# Mutations in a minibinder against fumarate hydratase

The target was a protein annotated as fumarate hydratase, possibly a single domain of it.

Target sequence: MSAPDPYEPMFSALCREVGYCLHAKGQKKVIEALPKGLDAAVRAVFAAEGVDEPNAPGDVKRAVRECLKANLPAA

The site centred on a target loop running from Gly19 to His23. On one side lay a helix carrying Ser12, Cys15 and Arg16, and on the other a helix end and loop spanning Ala48 to Val51. The starting binder, an 87-residue helical miniprotein, met this surface with its second and third helices.

Starting binder: SDEERAVELAVRAVASMSVKEFMILYERFIEAVETGNEEWIGGYAKRIARALKGEEYDLVVRELVSDAGRRILERVAERFLELKRAQ

Backbone model:
């Protein structure tokens, strides 16, 4: 029993808890950014949603970051 | 009415968003409504209301996920764009 996408819980949480519901292309870019660091993944989320990350409110940046961090797949 | 109040509160809540961010959010909310994607409707309702707290947050989320949600966001978009053009 393996989920086809170990990142599905992470993206579901991002949508349900923070309100960033990414299409598959955006999800792929976030996954590709994760090896570069969590902050790179956060920037990828904002890019997929059209948010100018330097001007995003700090609490929004933190919420996205913490959601990704809390829901990273173990492997 | 609750619908009118939700419009006023949501406009205030999204006022700091760029036009680009808001229009992407708007289009995705409308797509979610048209396809019946309840997860996306709920997620985007919370994002719209994120700057609000307590009863105001609850009201806006509830109204946006209701049958009135599309109409509410269309009114919010009209008001949001008027505000951005005035700046």
């Amino acid at each position: 029993m393996s989920a086809p996408d170990p990142y599905e819980p992470m993206f579901s949480a991002l949508c349900r808890e923070v309100g960033y519901c990414l299409h598959a292309k955006g999800q792929k870019k976030v996954i590709e950014a994760l090896p570069k660091g969590l902050d790179a993944a956060v920037r990828a989320v904002f890019a997929a949603e059209g948010v100018d990350e330097p001007n995003a409110p700090g609490d929004v940046k933190r919420a996205v970051r913490e959601c990704l961090k809390a829901n990273l797949p173990a492997a | 009415s609750d619908e009118e109040r939700a419009v006023e509160l949501a406009v205030r809540a999204v006022a700091s968003m760029s036009v680009k961010e808001f229009m992407i959010l708007y289009e995705r909310f409308i797509e979610a409504v048209e396809t019946g994607n309840e997860e996306w409707i709920g997620g985007y309702a919370k994002r719209i209301a994120r700057a609000l707290k307590g009863e105001e947050y609850d009201l806006v989320v509830r109204e946006l996920v209701s049958d009135a949600g599309r109409r509410i966001l269309e009114r919010v978009a009209e008001r949001f764009l008027e505000l951005k053009r005035a700046q």

All structures and effects described here were computed from models of the interface, and none was measured. Each variant was made from the best design so far, the current lead, and compared with it.

1. Ile30→Met left predicted affinity essentially unchanged. Although this position lay in the binder's second helix, neither side chain made steady contact with the target. The starting design remained the current lead.

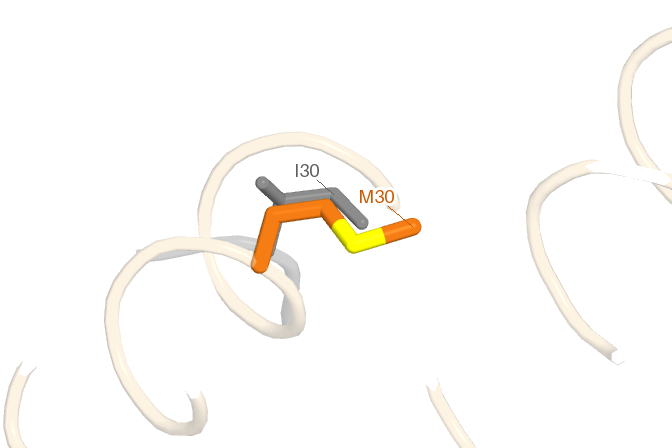
Ile30→Met, with no target residue near enough to draw; close-ups show the old side chain in gray, the new one in orange and target residues in blue. Throughout, dashed lines are the polar contacts of just the one model drawn; only those that persist from model to model count as bonds in the text.

2. Tyr44→Trp had a strongly negative predicted effect. From the binder's third helix, the tyrosine had rested against target Gly19 and Cys21 and hydrogen-bonded to the Cys21 backbone and to Glu49. With tryptophan the binder could not be placed reliably, perhaps because the larger ring did not fit against the loop.

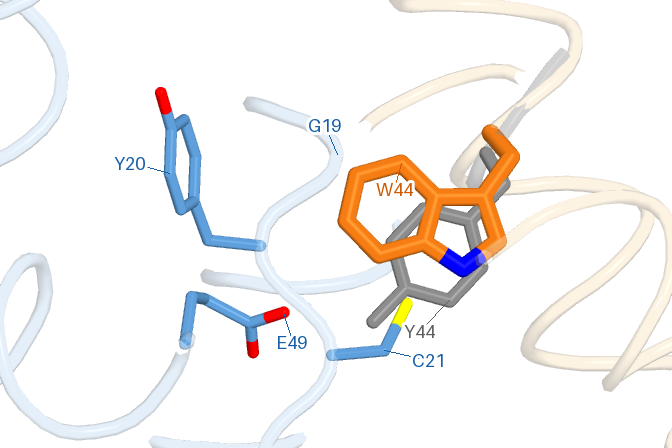
Tyr44→Trp with target Gly19, Tyr20, Cys21 and Glu49.

3. With Glu39→Gln, predicted affinity fell. The glutamate, in the third helix, had hydrogen-bonded to target Ser12, lain against Cys15 and Arg16, and formed a salt bridge with that arginine. Glutamine has similar reach but no charge, and the binding mode became uncertain, suggesting that the charge mattered.

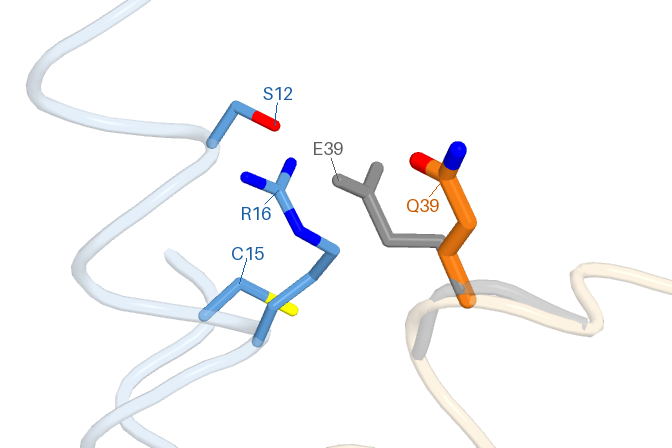
Glu39→Gln with target Ser12, Cys15 and Arg16.

4. Arg47→Thr sent predicted affinity sharply down. This third-helix arginine had stretched along target Gly19 and Tyr20, hydrogen-bonding to the Gly19 backbone and pairing with Glu49. Threonine is short and uncharged, so it probably could replace little of this, and no dependable model of the complex emerged.

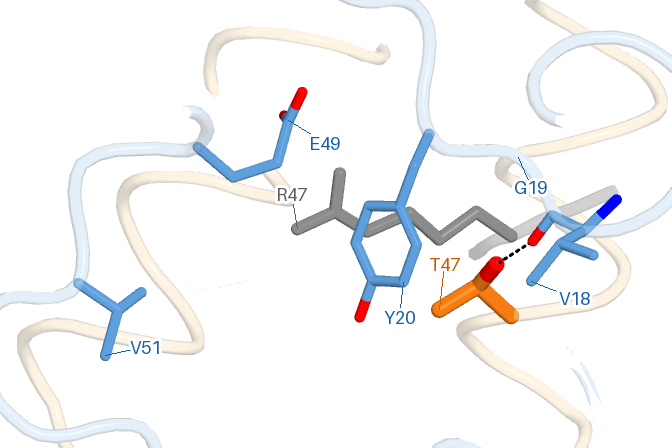
Arg47→Thr with target Val18, Gly19, Tyr20, Glu49 and Val51.

5. The predicted effect of Glu39→Asp was negative. Aspartate kept the charge but was one methylene shorter, and the binder's placement was again unclear. Taken with the glutamine variant, this suggested that reaching target Ser12 and Arg16 productively required both length and charge.

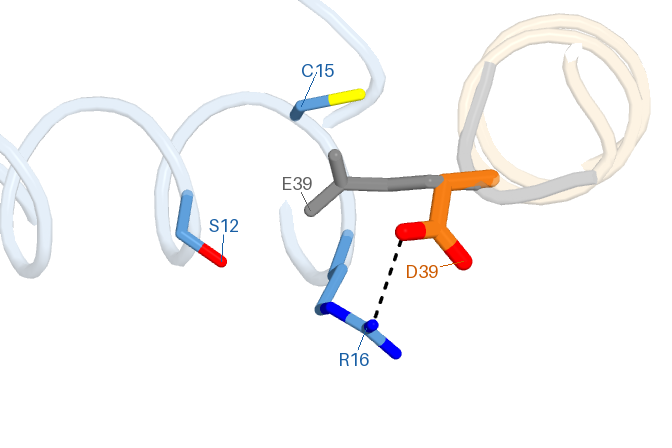
Glu39→Asp with target Ser12, Cys15 and Arg16.

6. Arg28→Lys raised predicted affinity and became the current lead. Like the arginine, this second-helix lysine hydrogen-bonded to the backbone of target Cys21, leaned on His23 and formed a salt bridge with Glu49, but it gave up the bond to the Ala48 backbone. Binder Glu31 gained a hydrogen bond to target His23, while binder Lys46 lost its bond to the target Arg16 backbone. The slimmer lysine may have let the helix settle better around the histidine.

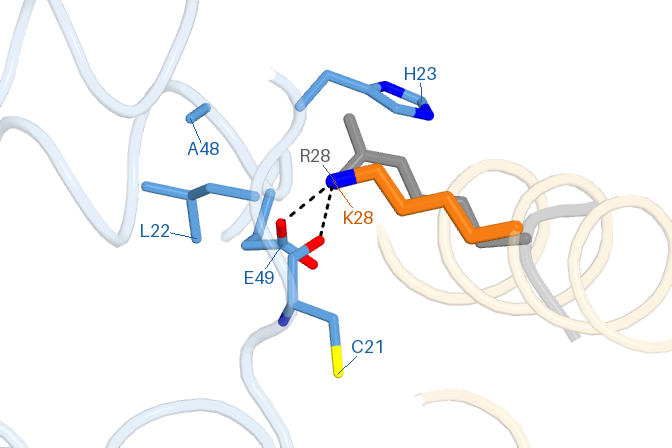
Arg28→Lys with target Cys21, Leu22, His23, Ala48 and Glu49.

7. Ala13→Gly had a positive predicted effect and was carried forward. Neither residue, in the binder's first helix, touched the target consistently, so the contacts did not explain the gain. Glycine usually destabilizes helices, which makes this a poor basis for a general rule.

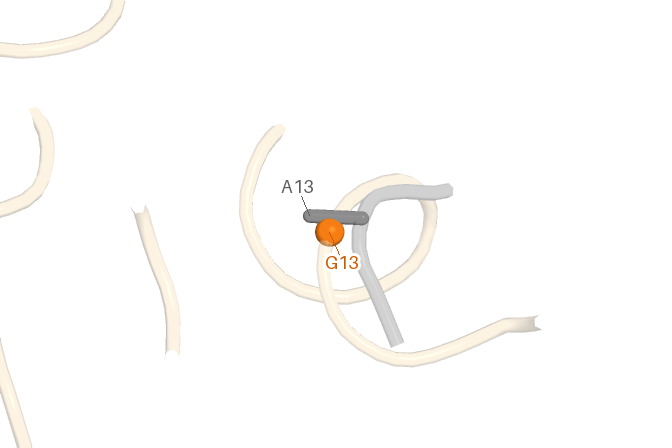
Ala13→Gly, with no target residue near enough to draw.

8. Combining Ile24→Phe, Glu39→Ile and Arg47→Gln lowered predicted affinity greatly. Ile24, in the second helix, had rested on target Glu49, while the other mutations removed the charges that paired with target Arg16 and Glu49. The resulting binding mode was uncertain. Earlier variants had shown positions 39 and 47 to be sensitive, but the loss could not be assigned to any one mutation.

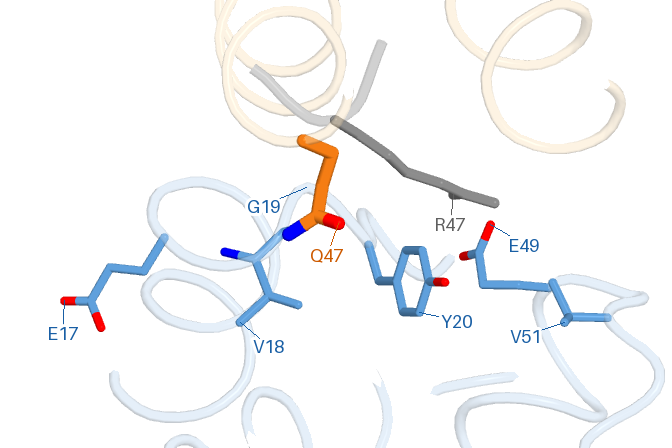
Arg47→Gln with target Glu17, Val18, Gly19, Tyr20, Glu49 and Val51.

9. For Leu25→Phe, Val65→Thr and Ala68→Glu together, the predicted effect was negative. These positions, in the second, fourth and fifth helices, had no lasting target contact before or after. Yet binder Lys20 lost its contact with target Gly50, and binder Tyr44 its hydrogen bond to target Glu49. Altered packing within the binder may have shifted its binding face.

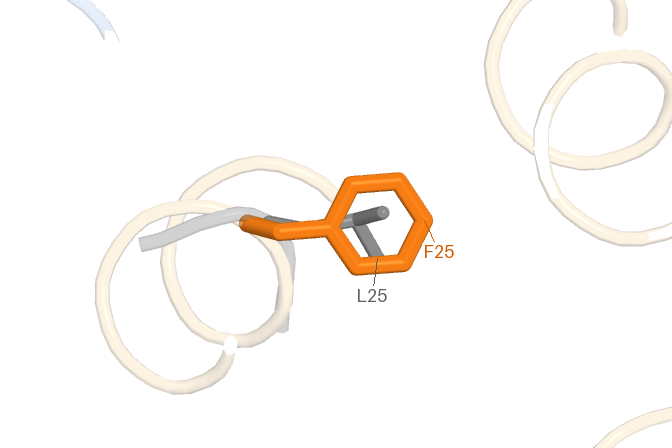
Leu25→Phe, with no target residue near enough to draw.

10. Phe80→Tyr was about neutral for predicted affinity. The added hydroxyl sat in the fifth helix, where neither ring engaged the target, and the current lead stood.

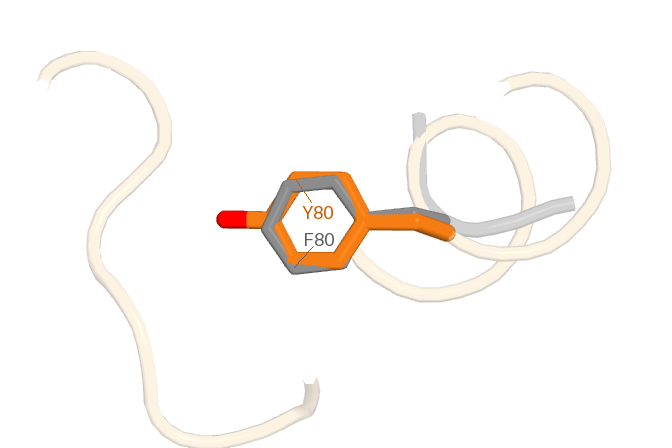
Phe80→Tyr, with no target residue near enough to draw.

11. Predicted affinity dropped steeply with Ile24→Ser, Lys28→Glu and Arg50→Tyr, and the complex could not be modelled with confidence. Binder Ile24 had lain against target Glu49, binder Lys28 had formed a salt bridge with it, and binder Arg50, in the third helix, had touched target Val60. Repulsion between the new Glu28 and target Glu49 was a plausible cause, though this variant did not isolate it.

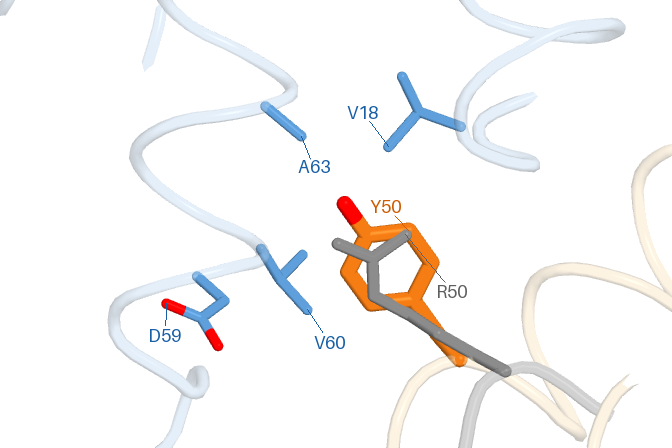
Arg50→Tyr with target Val18, Asp59, Val60 and Ala63.

12. Trp40→Leu was strongly negative in its predicted effect. The indole, projecting from the third helix, had covered target Cys15, Cys21, Leu22 and His23. Leucine is also hydrophobic but lacks that broad, flat face, which may be why the binder found no well-defined position.

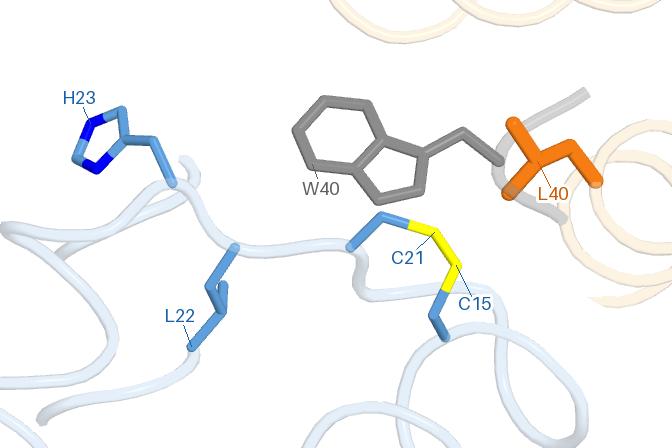
Trp40→Leu with target Cys15, Cys21, Leu22 and His23.

13. Glu21→Trp, Ile24→Phe and Tyr44→Arg together brought a large fall in predicted affinity. The original side chains had contacted target Val51, Glu49 and the Gly19–Cys21 stretch, respectively. The variant added bulk to the second helix and replaced a ring with a charge in the third. Without a trustworthy model of the complex, the contribution of each remained unknown.

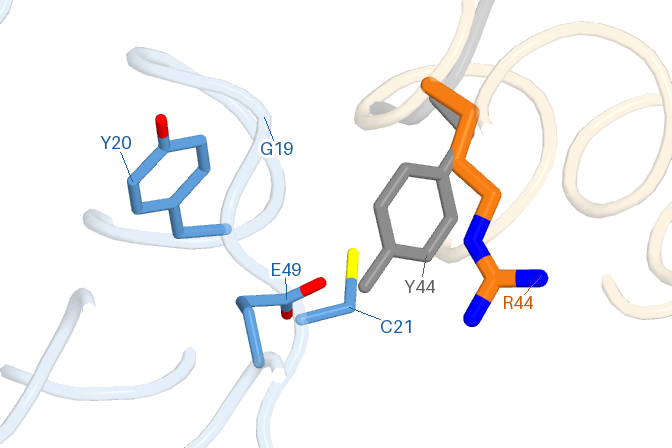
Tyr44→Arg with target Gly19, Tyr20, Cys21 and Glu49.

14. With Trp40→Lys, predicted affinity fell a long way. Of the target patch the tryptophan had covered, lysine reached only Cys21. Binder Lys28 also lost its packing against target His23, binder Glu31 its hydrogen bond to that histidine, and binder Glu39 its packing against target Ser12. The large ring seemed to support neighbouring contacts as well as supplying its own.

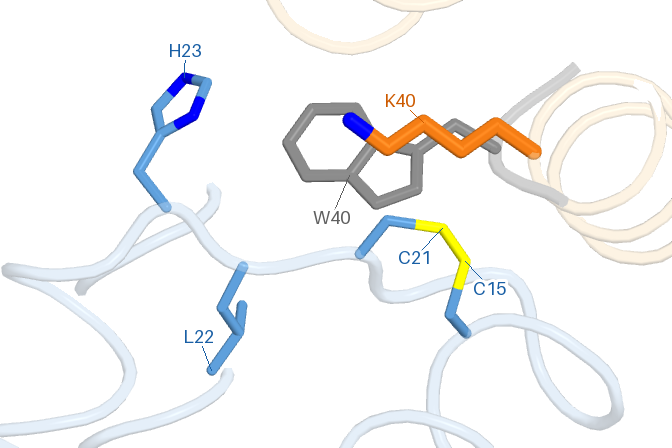
Trp40→Lys with target Cys15, Cys21, Leu22 and His23.

15. Glu31→His had a negative predicted effect. The second-helix glutamate had touched and hydrogen-bonded to target His23, whereas histidine made no steady contact, and binder Lys28 lost its packing there too. A flexible carboxylate was apparently a better partner for the target's imidazole than another imidazole was.

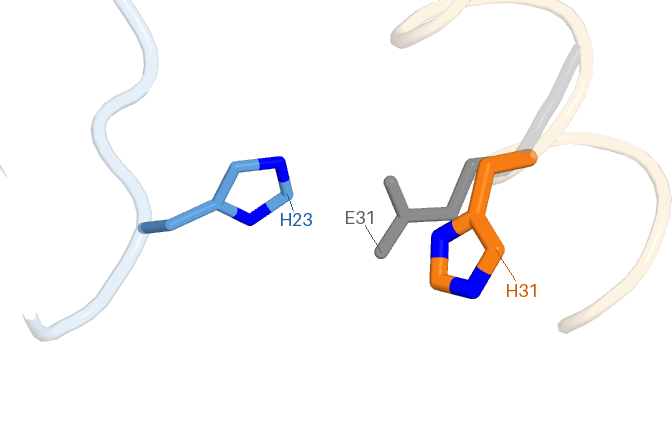
Glu31→His with target His23.

16. Predicted affinity rose with Glu38→Arg, Tyr44→Phe and Glu63→Lys, and this variant became the current lead. Neither charge reversal, in the third and fourth helices, involved a steady target contact. Phe44 still lay against target Cys21 but lacked the tyrosine's hydrogen bonds and its contact with Gly19, and binder Glu39 stopped packing against target Arg16. These losses did not account for the gain, and this variant alone could not show which mutation did.

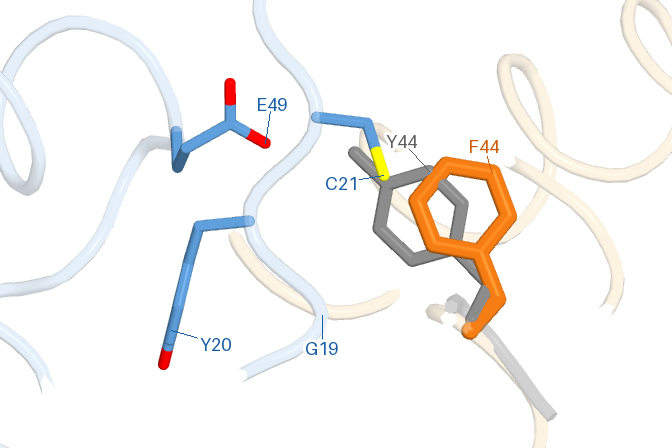
Tyr44→Phe with target Gly19, Tyr20, Cys21 and Glu49.

17. Arg50→Val lowered predicted affinity. In the current lead, the arginine formed a salt bridge with target Asp59 and rested on Val60. Valine reached neither, presumably being too short as well as uncharged. Binder Lys46 regained its hydrogen bond to the target Arg16 backbone, but this did not make up the loss.

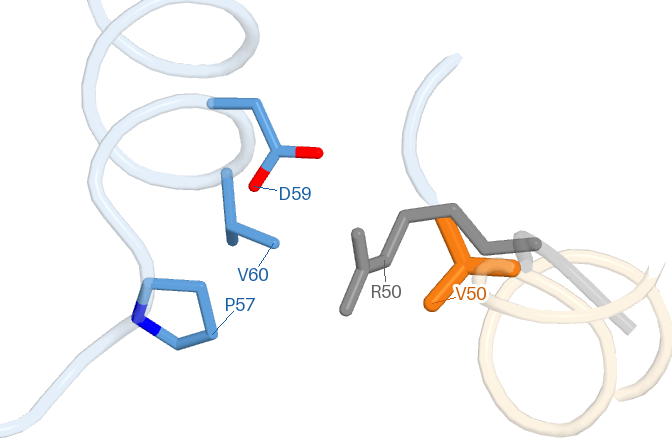
Arg50→Val with target Pro57, Asp59 and Val60.

18. The predicted effect of the reversion Phe44→Tyr was negative. This was despite the return of the hydrogen bonds to target Glu49 and the Cys21 backbone, the contact with target Gly19, and the packing of binder Glu39 against target Arg16. The comparison isolated phenylalanine as the better residue in this background. Burying the hydroxyl may have cost more in desolvation than its bonds repaid.

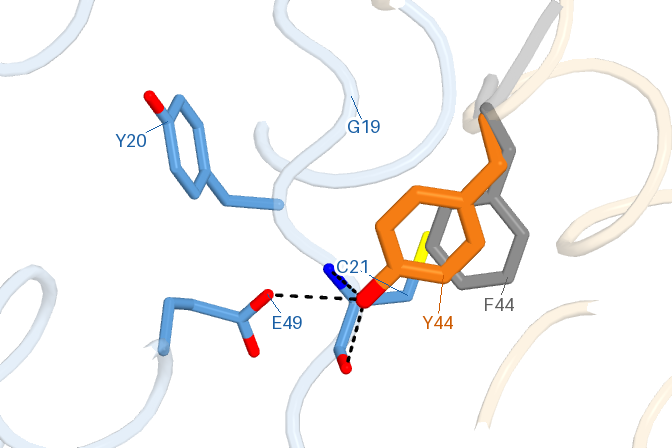
Phe44→Tyr with target Gly19, Tyr20, Cys21 and Glu49.

19. Phe44→Asn reduced predicted affinity. The small polar side chain only grazed target Gly19 and Cys21. Binder Glu39 and Lys46 recovered contacts with target Arg16, but binder Arg47 lost its hydrogen bond to the target Gly19 backbone, and binder Arg50 its salt bridge with target Asp59. A ring of phenylalanine's size appeared to help seat the third helix.

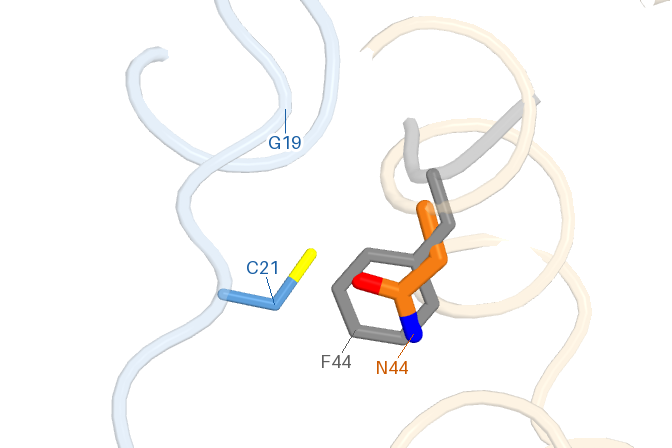
Phe44→Asn with target Gly19 and Cys21.

The best design overall was variant 16, which carried Ala13→Gly, Arg28→Lys, Glu38→Arg, Tyr44→Phe and Glu63→Lys. Its predicted affinity was far above that of the starting binder, and its interface was modelled with confidence.

Final binder: SDEERAVELAVRGVASMSVKEFMILYEKFIEAVETGNREWIGGFAKRIARALKGEEYDLVVRKLVSDAGRRILERVAERFLELKRAQ

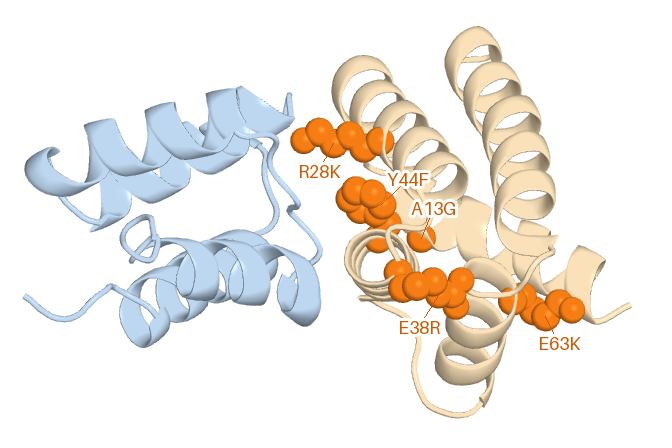
The final complex, with the target in pale blue, the binder in pale orange and side chains that differ from the start as orange spheres.

Against this target, the predictions favored an aromatic core on the binder: tryptophan at position 40, covering target Cys15 and Cys21 to His23, and phenylalanine at position 44, against target Cys21. Around that core they favored long, charged side chains. Binder Lys28 paired with target Glu49 and the Cys21 backbone, binder Arg47 lay along target Gly19 and Tyr20, and binder Arg50 reached target Asp59 and Val60. Binder Glu31 and Glu39 hydrogen-bonded to target His23 and Ser12, respectively. Binder Lys20, Glu21 and Ile24 lined the target's Glu49–Val51 edge, though none was tested alone.

The predictions disfavored replacing Trp40 with a non-aromatic residue, putting a larger or more polar side chain at position 44, and shortening or neutralizing the charged residues at positions 39, 47 and 50. Nor did they reward hydrogen bonds for their own sake: at position 44, the plain ring was predicted to bind better than the tyrosine that supplied them.